Biochemist: The target is a thioesterase domain-containing protein from Lichtheimia: MKIDPGVLEDQPKLKEMLDQFVGCRDDRSSWEYSLYPSLTLKHASSTKLVWEFNVEKQHCNMTGNVHGGCVASLVDECSGFAAFTHQGRNQWKNFGVSVNISASYLRGIPGGETARVEVTTERVGKTLANFYVKIFDAKDRLCYTGNHTVFCTDPKI

The starting minibinder is: GREFSEDSREVLGRVARYLYDDSDEDREELLRAIADRFPGVSAEEIVDAADLALLAVVQADIRAGRPIPQSVEERKDELVDAFVAALEAQ

Here is the predicted structure of the unmutated complex.
């Protein structure tokens, strides 16, 4: 995982969680490693993350486009940090657990392209958070959408 | 099932808002309201029931293809009813 210069300058909690994630997941046996070396964090704000994803051959189905399962994994991984930029009363301390991941497939992205993954925070509560994901091809066409509902594991009282 | 007064249901609504919304509800005032209306039920039990009620309502919306609520007020009666059911199951 790469992070563009300055992206985390005003994001201390996100930086903490990314550092923790790398320390726990920086081995080749983890599922996350299948995507994580191909991801670059380009932007982070209180309501939005933007990633770039280099589509490698191992991410593709038999027709040479991003595998549908890889899209679901992008929805999961790219939005999994989004709660940690939230500014307000409901600041999460720990990684949550997924309640629902959904993906819609509009257009294939071929191997060799760089995809843009935009994560929008719909809401962050003390119990649940909701994220919307859009994935664009190199021609800036919307190719996939996703939803991620995450349950907070922090004590609430 | 167990019947809850309107005052008790209002406190359950406040708990739901505290957990789901960007609410300015004061934690200590809410804990006192819980203790007043539910003597014999710990605040932890009340909050756990609220977590389950919120999850159940959101999962039902997902299954039905409905938008996730932006606030408790969009589903207040449904959330309070699910909350009551969760408490009765304990």
């Amino acid at each position: 995982m790469k992070i563009d210069p300055g992206v985390l300058e005003d994001q201390p909690k996100l930086k903490e969680m990314l550092d923790q994630f790398v320390g726990c997941r920086d081995d080749r046996s983890s599922w996350e490693y299948s995507l994580y070396p191909s991801l670059t964090l380009k932007h982070a704000s209180s309501t939005k993350l933007v990633w770039e994803f280099n589509v490698e051959k191992q991410h593709c189905n038999m027709t040479g486009n991003v595998h549908g399962g890889c899209v679901a994994s992008l929805v999961d991984e790219c939005s999994g940090f989004a709660a940690f930029t939230h500014q307000g009363r409901n600041q999460w301390k720990n990684f949550g657990v997924s309640v629902n991941i959904s993906a819609s497939y509009l257009r294939g992205i071929p191997g060799g392209e760089t995809a843009r993954v935009e994560v929008t925070t719909e809401r962050v509560g003390k119990t649940l958070a909701n994220f919307y994901v859009k994935i664009f091809d190199a021609k800036d066409r919307l190719c996939y959408t996703g939803n991620h509902t995450v349950f907070c594991t922090d004590p609430k009282i | 099932g167990r019947e809850f007064s309107e005052d008790s249901r209002e406190v359950l609504g406040r708990v739901a808002r505290y957990l789901y919304d960007d609410s300015d509800e004061d934690r200590e005032e809410l804990l006192r309201a819980i203790a007043d209306r539910f003597p014999g039920v710990s605040a932890e039990e009340i909050v756990d029931a609220a977590d389950l009620a919120l999850l159940a309502v959101v999962q039902a919306d997902i299954r039905a293809g409905r938008p996730i609520p932006q606030s408790v007020e969009e589903r207040k009666d449904e959330l309070v009813d699910a909350f009551v059911a969760a408490l009765e199951a304990q």

Structural biologist: Every structure and binding outcome here is computed, with nothing measured.

Biochemist: Does the binder retain less affinity with F83→L?

Structural biologist: No, it is predicted to hold more, and becomes the reference. Neither side chain at this helix 4 position steadily touches the target, so contacts don't explain the gain.

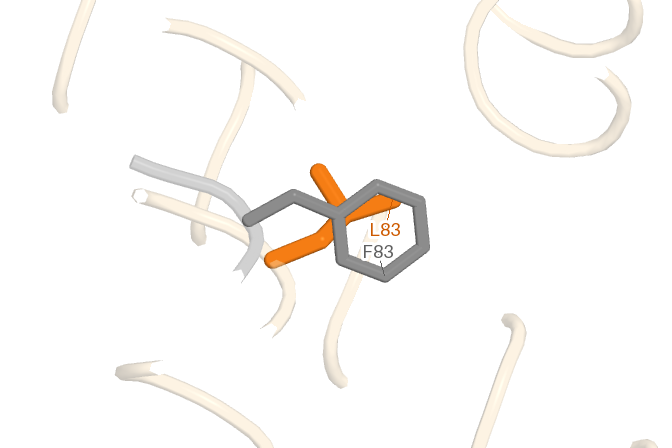
F83→L, with the old side chain gray and the new orange; target residues, blue in other close-ups, are too distant to appear. Dashes in these pictures mark polar contacts in a single prediction; some don't hold up in repeat predictions, and the text doesn't count them.

Biochemist: Do V47→I, I62→M and I68→V together gain affinity?

Structural biologist: No, predicted affinity drops sharply. In the reference, V47 meets target I157, I62 meets target N100 and T149, and I68 meets target N130. The variant cannot be placed reliably, leaving the cause open.

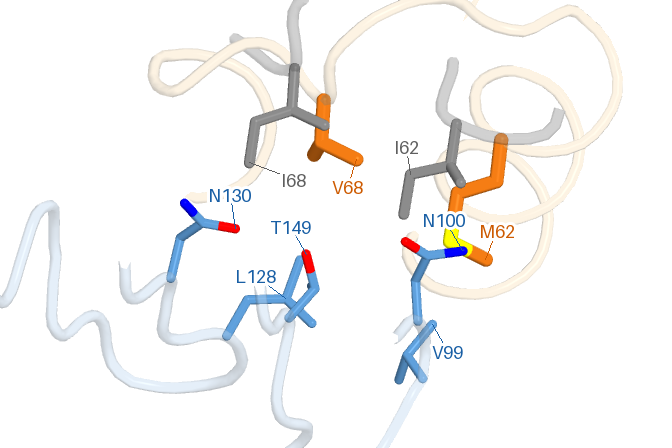
I62→M and I68→V near target N100, N130 and T149.

Biochemist: Does binding rise after L52→E with I68→V?

Structural biologist: No, it falls steeply in the prediction, with no dependable pose. L52 makes no steady target contact, so a charge there might disturb helix 3's own packing, but shortening I68 beside target N130 could also matter.

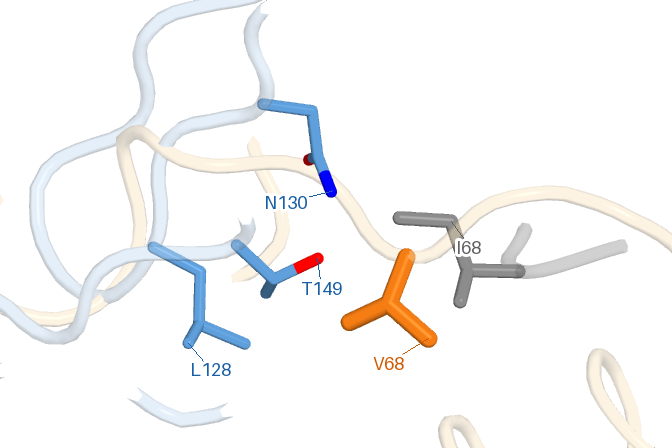
I68→V laid onto the earlier pose, beside target L128, N130 and T149.

Biochemist: What is the net effect of L19→H, L54→M and I62→L?

Structural biologist: A large predicted loss, with the binder's placement uncertain. In the reference, L19 in helix 1 forms backbone hydrogen bonds with target K126 and T127 and rests against target K156. Polar histidine may unsettle that arrangement, though the two helix 3 edits could be responsible.

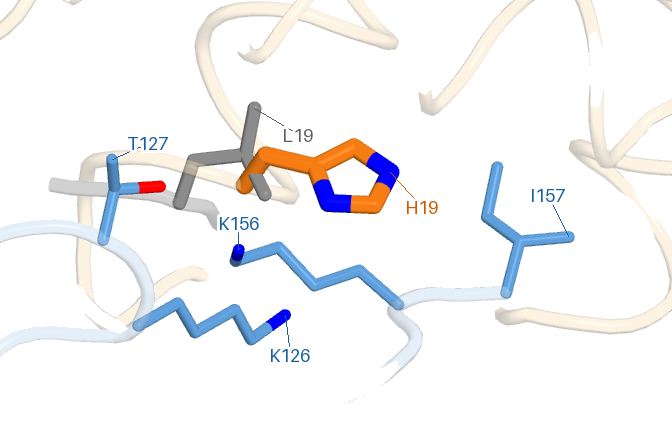
L19→H with target K126, T127, K156 and I157.

Biochemist: Is the variant with L19→F, D24→G and A43→G worse at binding?

Structural biologist: Yes, it is predicted to be far worse. F19 keeps the backbone bond to target T127 but loses the one to K126, and binder D51 loses its hydrogen bond to target T127. The bulky ring may crowd this patch, or the glycines, which replace only marginal contacts, may loosen the binder.

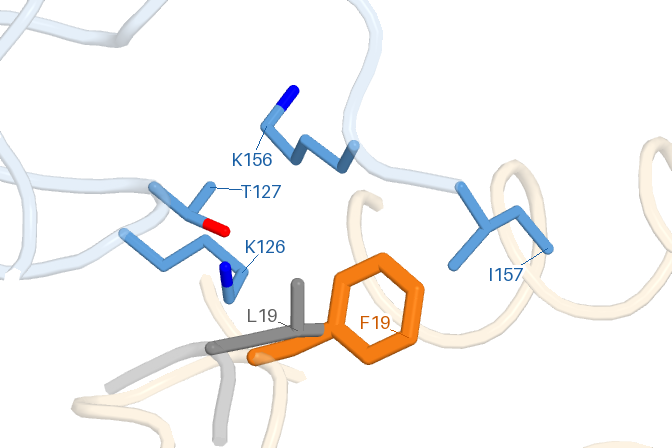
L19→F with target K126, T127, K156 and I157.

Biochemist: Does Y18→W with V58→D retain less affinity?

Structural biologist: Yes, much less, as modelled. W18 lies against target K126 and K156, without tyrosine's hydrogen bond to the K156 backbone. D58 gains a salt bridge to target R123 and a hydrogen bond to N130, but puts a charge against target L128, which plausibly prefers valine.

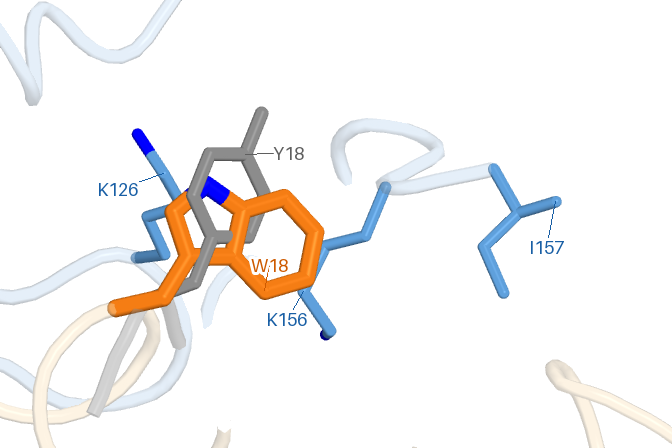
Y18→W beside target K126, K156 and I157.

Biochemist: Is Y18→W with L54→I a gain in affinity?

Structural biologist: Yes, predicted affinity improves, and both edits enter the reference. W18 spreads across target K126, K156 and I157, with a backbone hydrogen bond to K126. In helix 3, I54 settles against target T127 and L128, which leucine only grazed. Either edit could help by covering more surface; lysine's long carbon chain suits a broad aromatic ring.

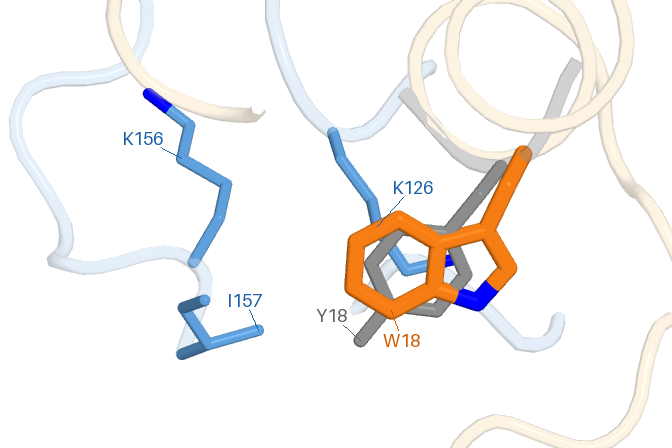
Y18→W among target K126, K156 and I157.

Biochemist: Does binding rise with V58→D alone?

Structural biologist: No, computed binding falls sharply. Position 58 trades its nonpolar contact with target L128 for a salt bridge to R123, the binder shifts, and its W18 leaves target I157. This step isolates the aspartate: the charge pair apparently cannot repay the lost packing.

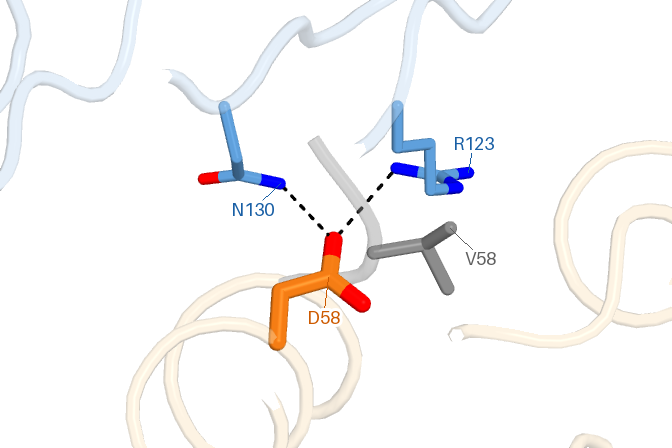
V58→D near target R123 and N130, with the old binder laid onto the new pose.

Biochemist: What is the net effect of V58→D alongside V47→I and I62→M?

Structural biologist: A large net loss in predicted binding. I47 still meets target I157, but M62 only skims target N100 and T149. D58 pairs with target R123 while touching L128, and binder W18 again leaves target I157. The added edits do not rescue the aspartate.

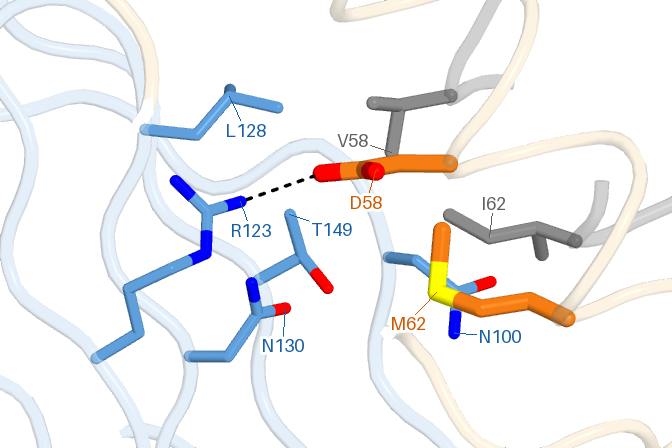
I62→M and V58→D with target N100, R123, L128 and T149.

Biochemist: Is binding worse with D22→E, L31→T and E44→R?

Structural biologist: Yes, it is predicted to be worse. E22 loses the salt bridge to target R89, T31 scarcely reaches target I157, and R44 moves from I157 to target P155. Binder L19 also loses its backbone bonds to the target. New contacts from binder D21 apparently don't compensate.

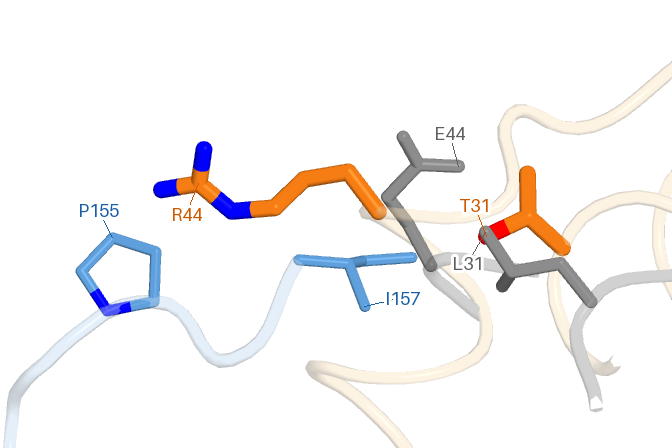
E44→R and L31→T near target P155 and I157.

Biochemist: Does the S23→Q variant retain less affinity?

Structural biologist: Yes, it is expected to retain less. Either loop residue only brushes target R89. Its neighbours gain polar contacts, while binder W18 loses its backbone bond to target K126, so the cost may be indirect.

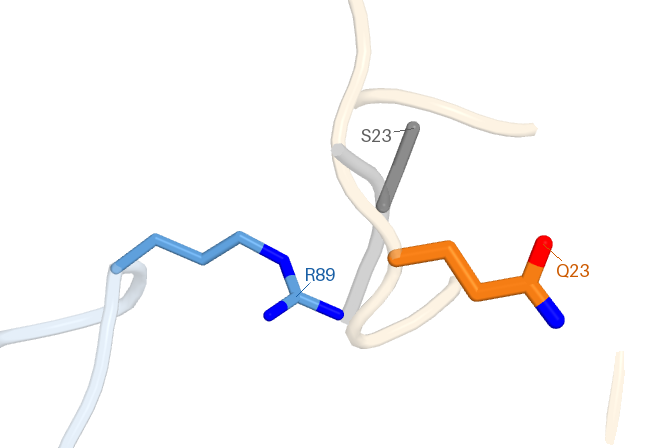
S23→Q beside target R89.

Biochemist: Do A43→W and L55→Q gain affinity?

Structural biologist: No, they greatly reduce predicted affinity. Despite its size, W43 hardly touches target I157. Q55 keeps target F151 but loses V99, and binder W18 and L31 both leave target I157. An amide probably suits the nonpolar V99 and F151 poorly, though neither edit is isolated.

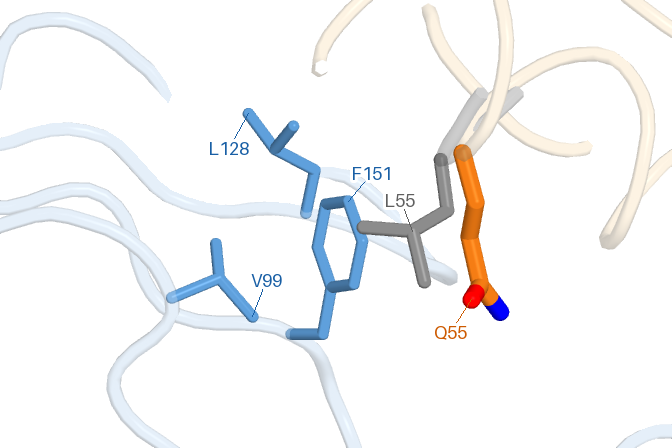
L55→Q with target V99, L128 and F151.

Biochemist: Does binding rise after D24→E, R27→I and I68→Q?

Structural biologist: Yes, predicted binding rises, and all three join the reference. Q68, in a loop, hydrogen-bonds to target N130 and T149, polar strand residues that isoleucine only grazed. The longer E24 reaches target R89, while I27 largely withdraws from target I157. The new hydrogen bonds are a plausible cause, but the credit cannot be divided.

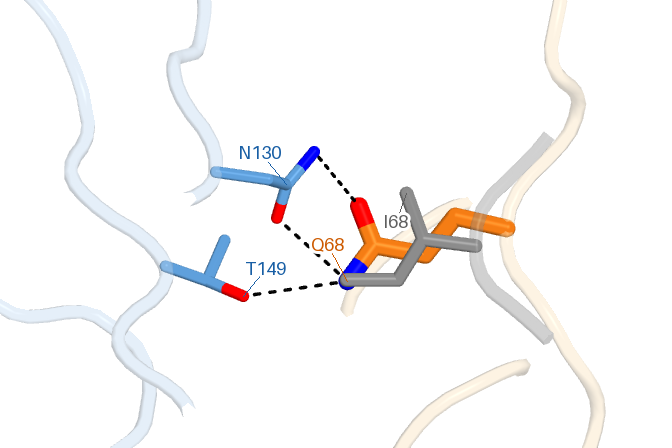
I68→Q beside target N130 and T149.

Biochemist: What is the net effect of V47→I with Q68→V?

Structural biologist: A net loss in modelled binding. I47 adds contact with target K156. V68 touches target N130, but its side chain cannot hydrogen-bond to N130 or T149. That supports a role for glutamine, although V47→I may contribute.

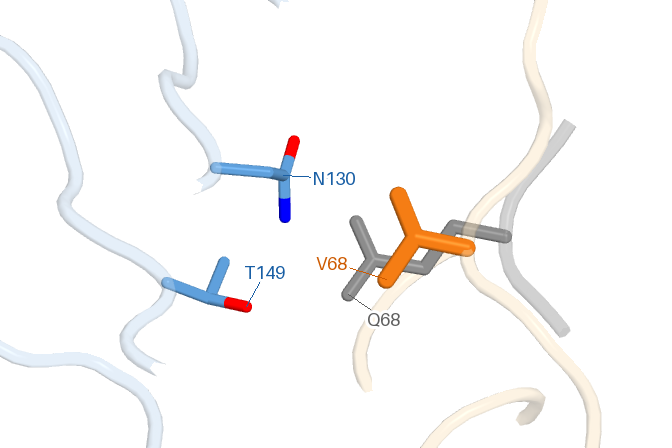
Q68→V beside target N130 and T149.

Biochemist: Is the variant with E24→N, I62→M and P69→F worse?

Structural biologist: Yes, predicted binding is worse. N24 mostly loses target R89, M62 keeps isoleucine's partners, and F69, like proline, only skims target R123. Binder Q68 loses its bond to target T149, perhaps because replacing the adjacent proline loosens the loop.

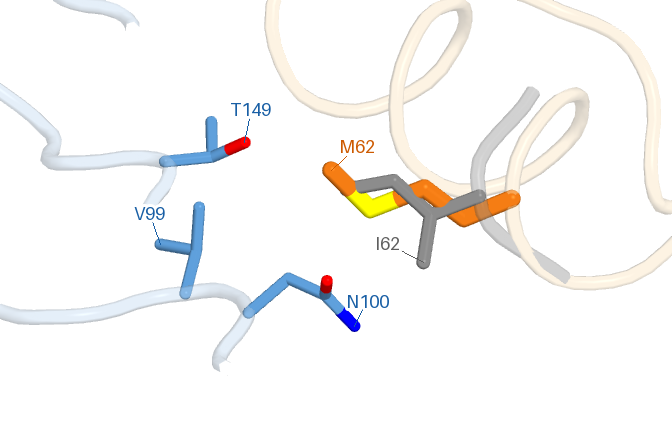
I62→M near target V99, N100 and T149.

Biochemist: Does the binder retain less affinity with D21→P, L31→A and I54→T?

Structural biologist: Yes, far less is predicted, and no reliable pose emerges. Proline could distort the end of helix 1 near target R123, alanine shortens a side chain facing target I157, and threonine offers target T127 less nonpolar surface. Any could contribute.

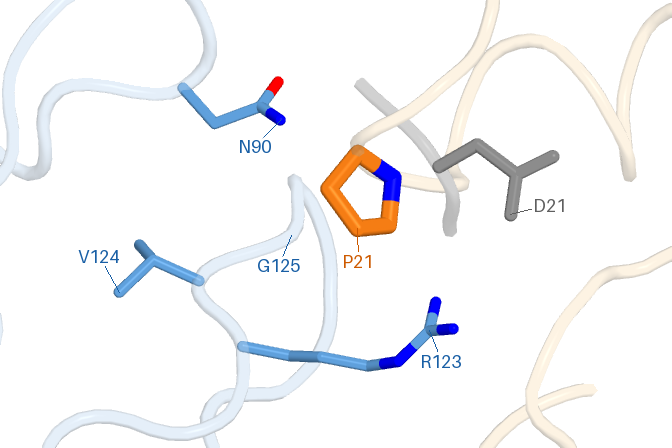
D21→P near target N90, R123, V124 and G125.

Biochemist: Is V58→D a gain-of-affinity edit in the current reference?

Structural biologist: No, it sharply reduces predicted affinity. With no trustworthy pose, its contacts are unknown, but losing valine against target L128 again seems costly.

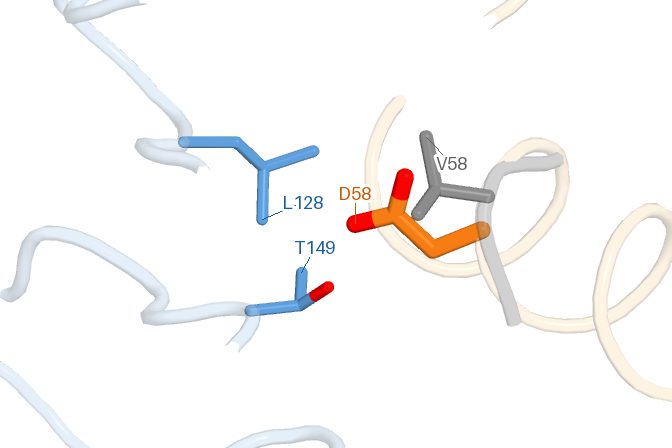
V58→D laid onto the earlier pose, beside target L128 and T149.

Biochemist: Which design comes out best?

Structural biologist: The one carrying Y18→W, D24→E, R27→I, L54→I, I68→Q and F83→L. Its interface is confidently modelled, and it is predicted to bind far better than the start: GREFSEDSREVLGRVARWLYDDSEEDIEELLRAIADRFPGVSAEEIVDAADLAILAVVQADIRAGRPQPQSVEERKDELVDALVAALEAQ

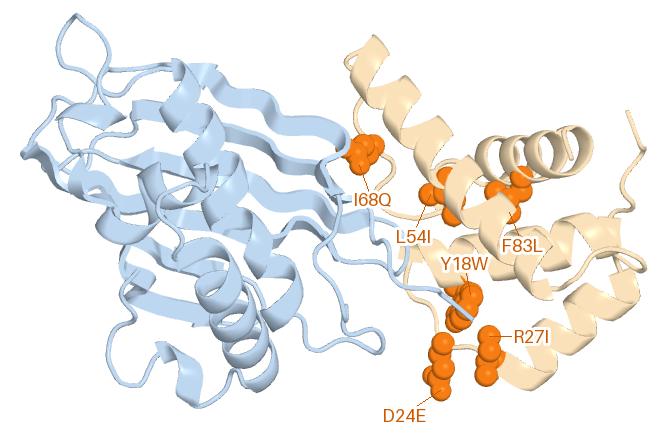
The final complex, with the target pale blue, the binder pale orange and side chains changed from the start as orange spheres.

Biochemist: What does this target want from a binder?

Structural biologist: The predictions favor a broad aromatic at binder position 18 and leucine at 19, whose backbone pairs with target K126 and T127. Binder D51 hydrogen-bonds to target T127 and forms a salt bridge with K156, while binder L31, E44 and V47 surround target I157.

Along helix 3, they favor branched nonpolar residues: I54 against target T127, L55 against target V99 and F151, V58 against target L128, and I62 against target N100 and T149. The binder's loops supply polar partners: Q68 for target N130 and T149, and D22 and E24 around target K126 and R89.

Above all, avoid aspartate at 58, even when it offers a salt bridge. Glutamine at 23 is also disfavored. Rings at 19, glutamine at 55, methionine at 62 and smaller residues at 31 look risky, though that evidence comes only from combined edits.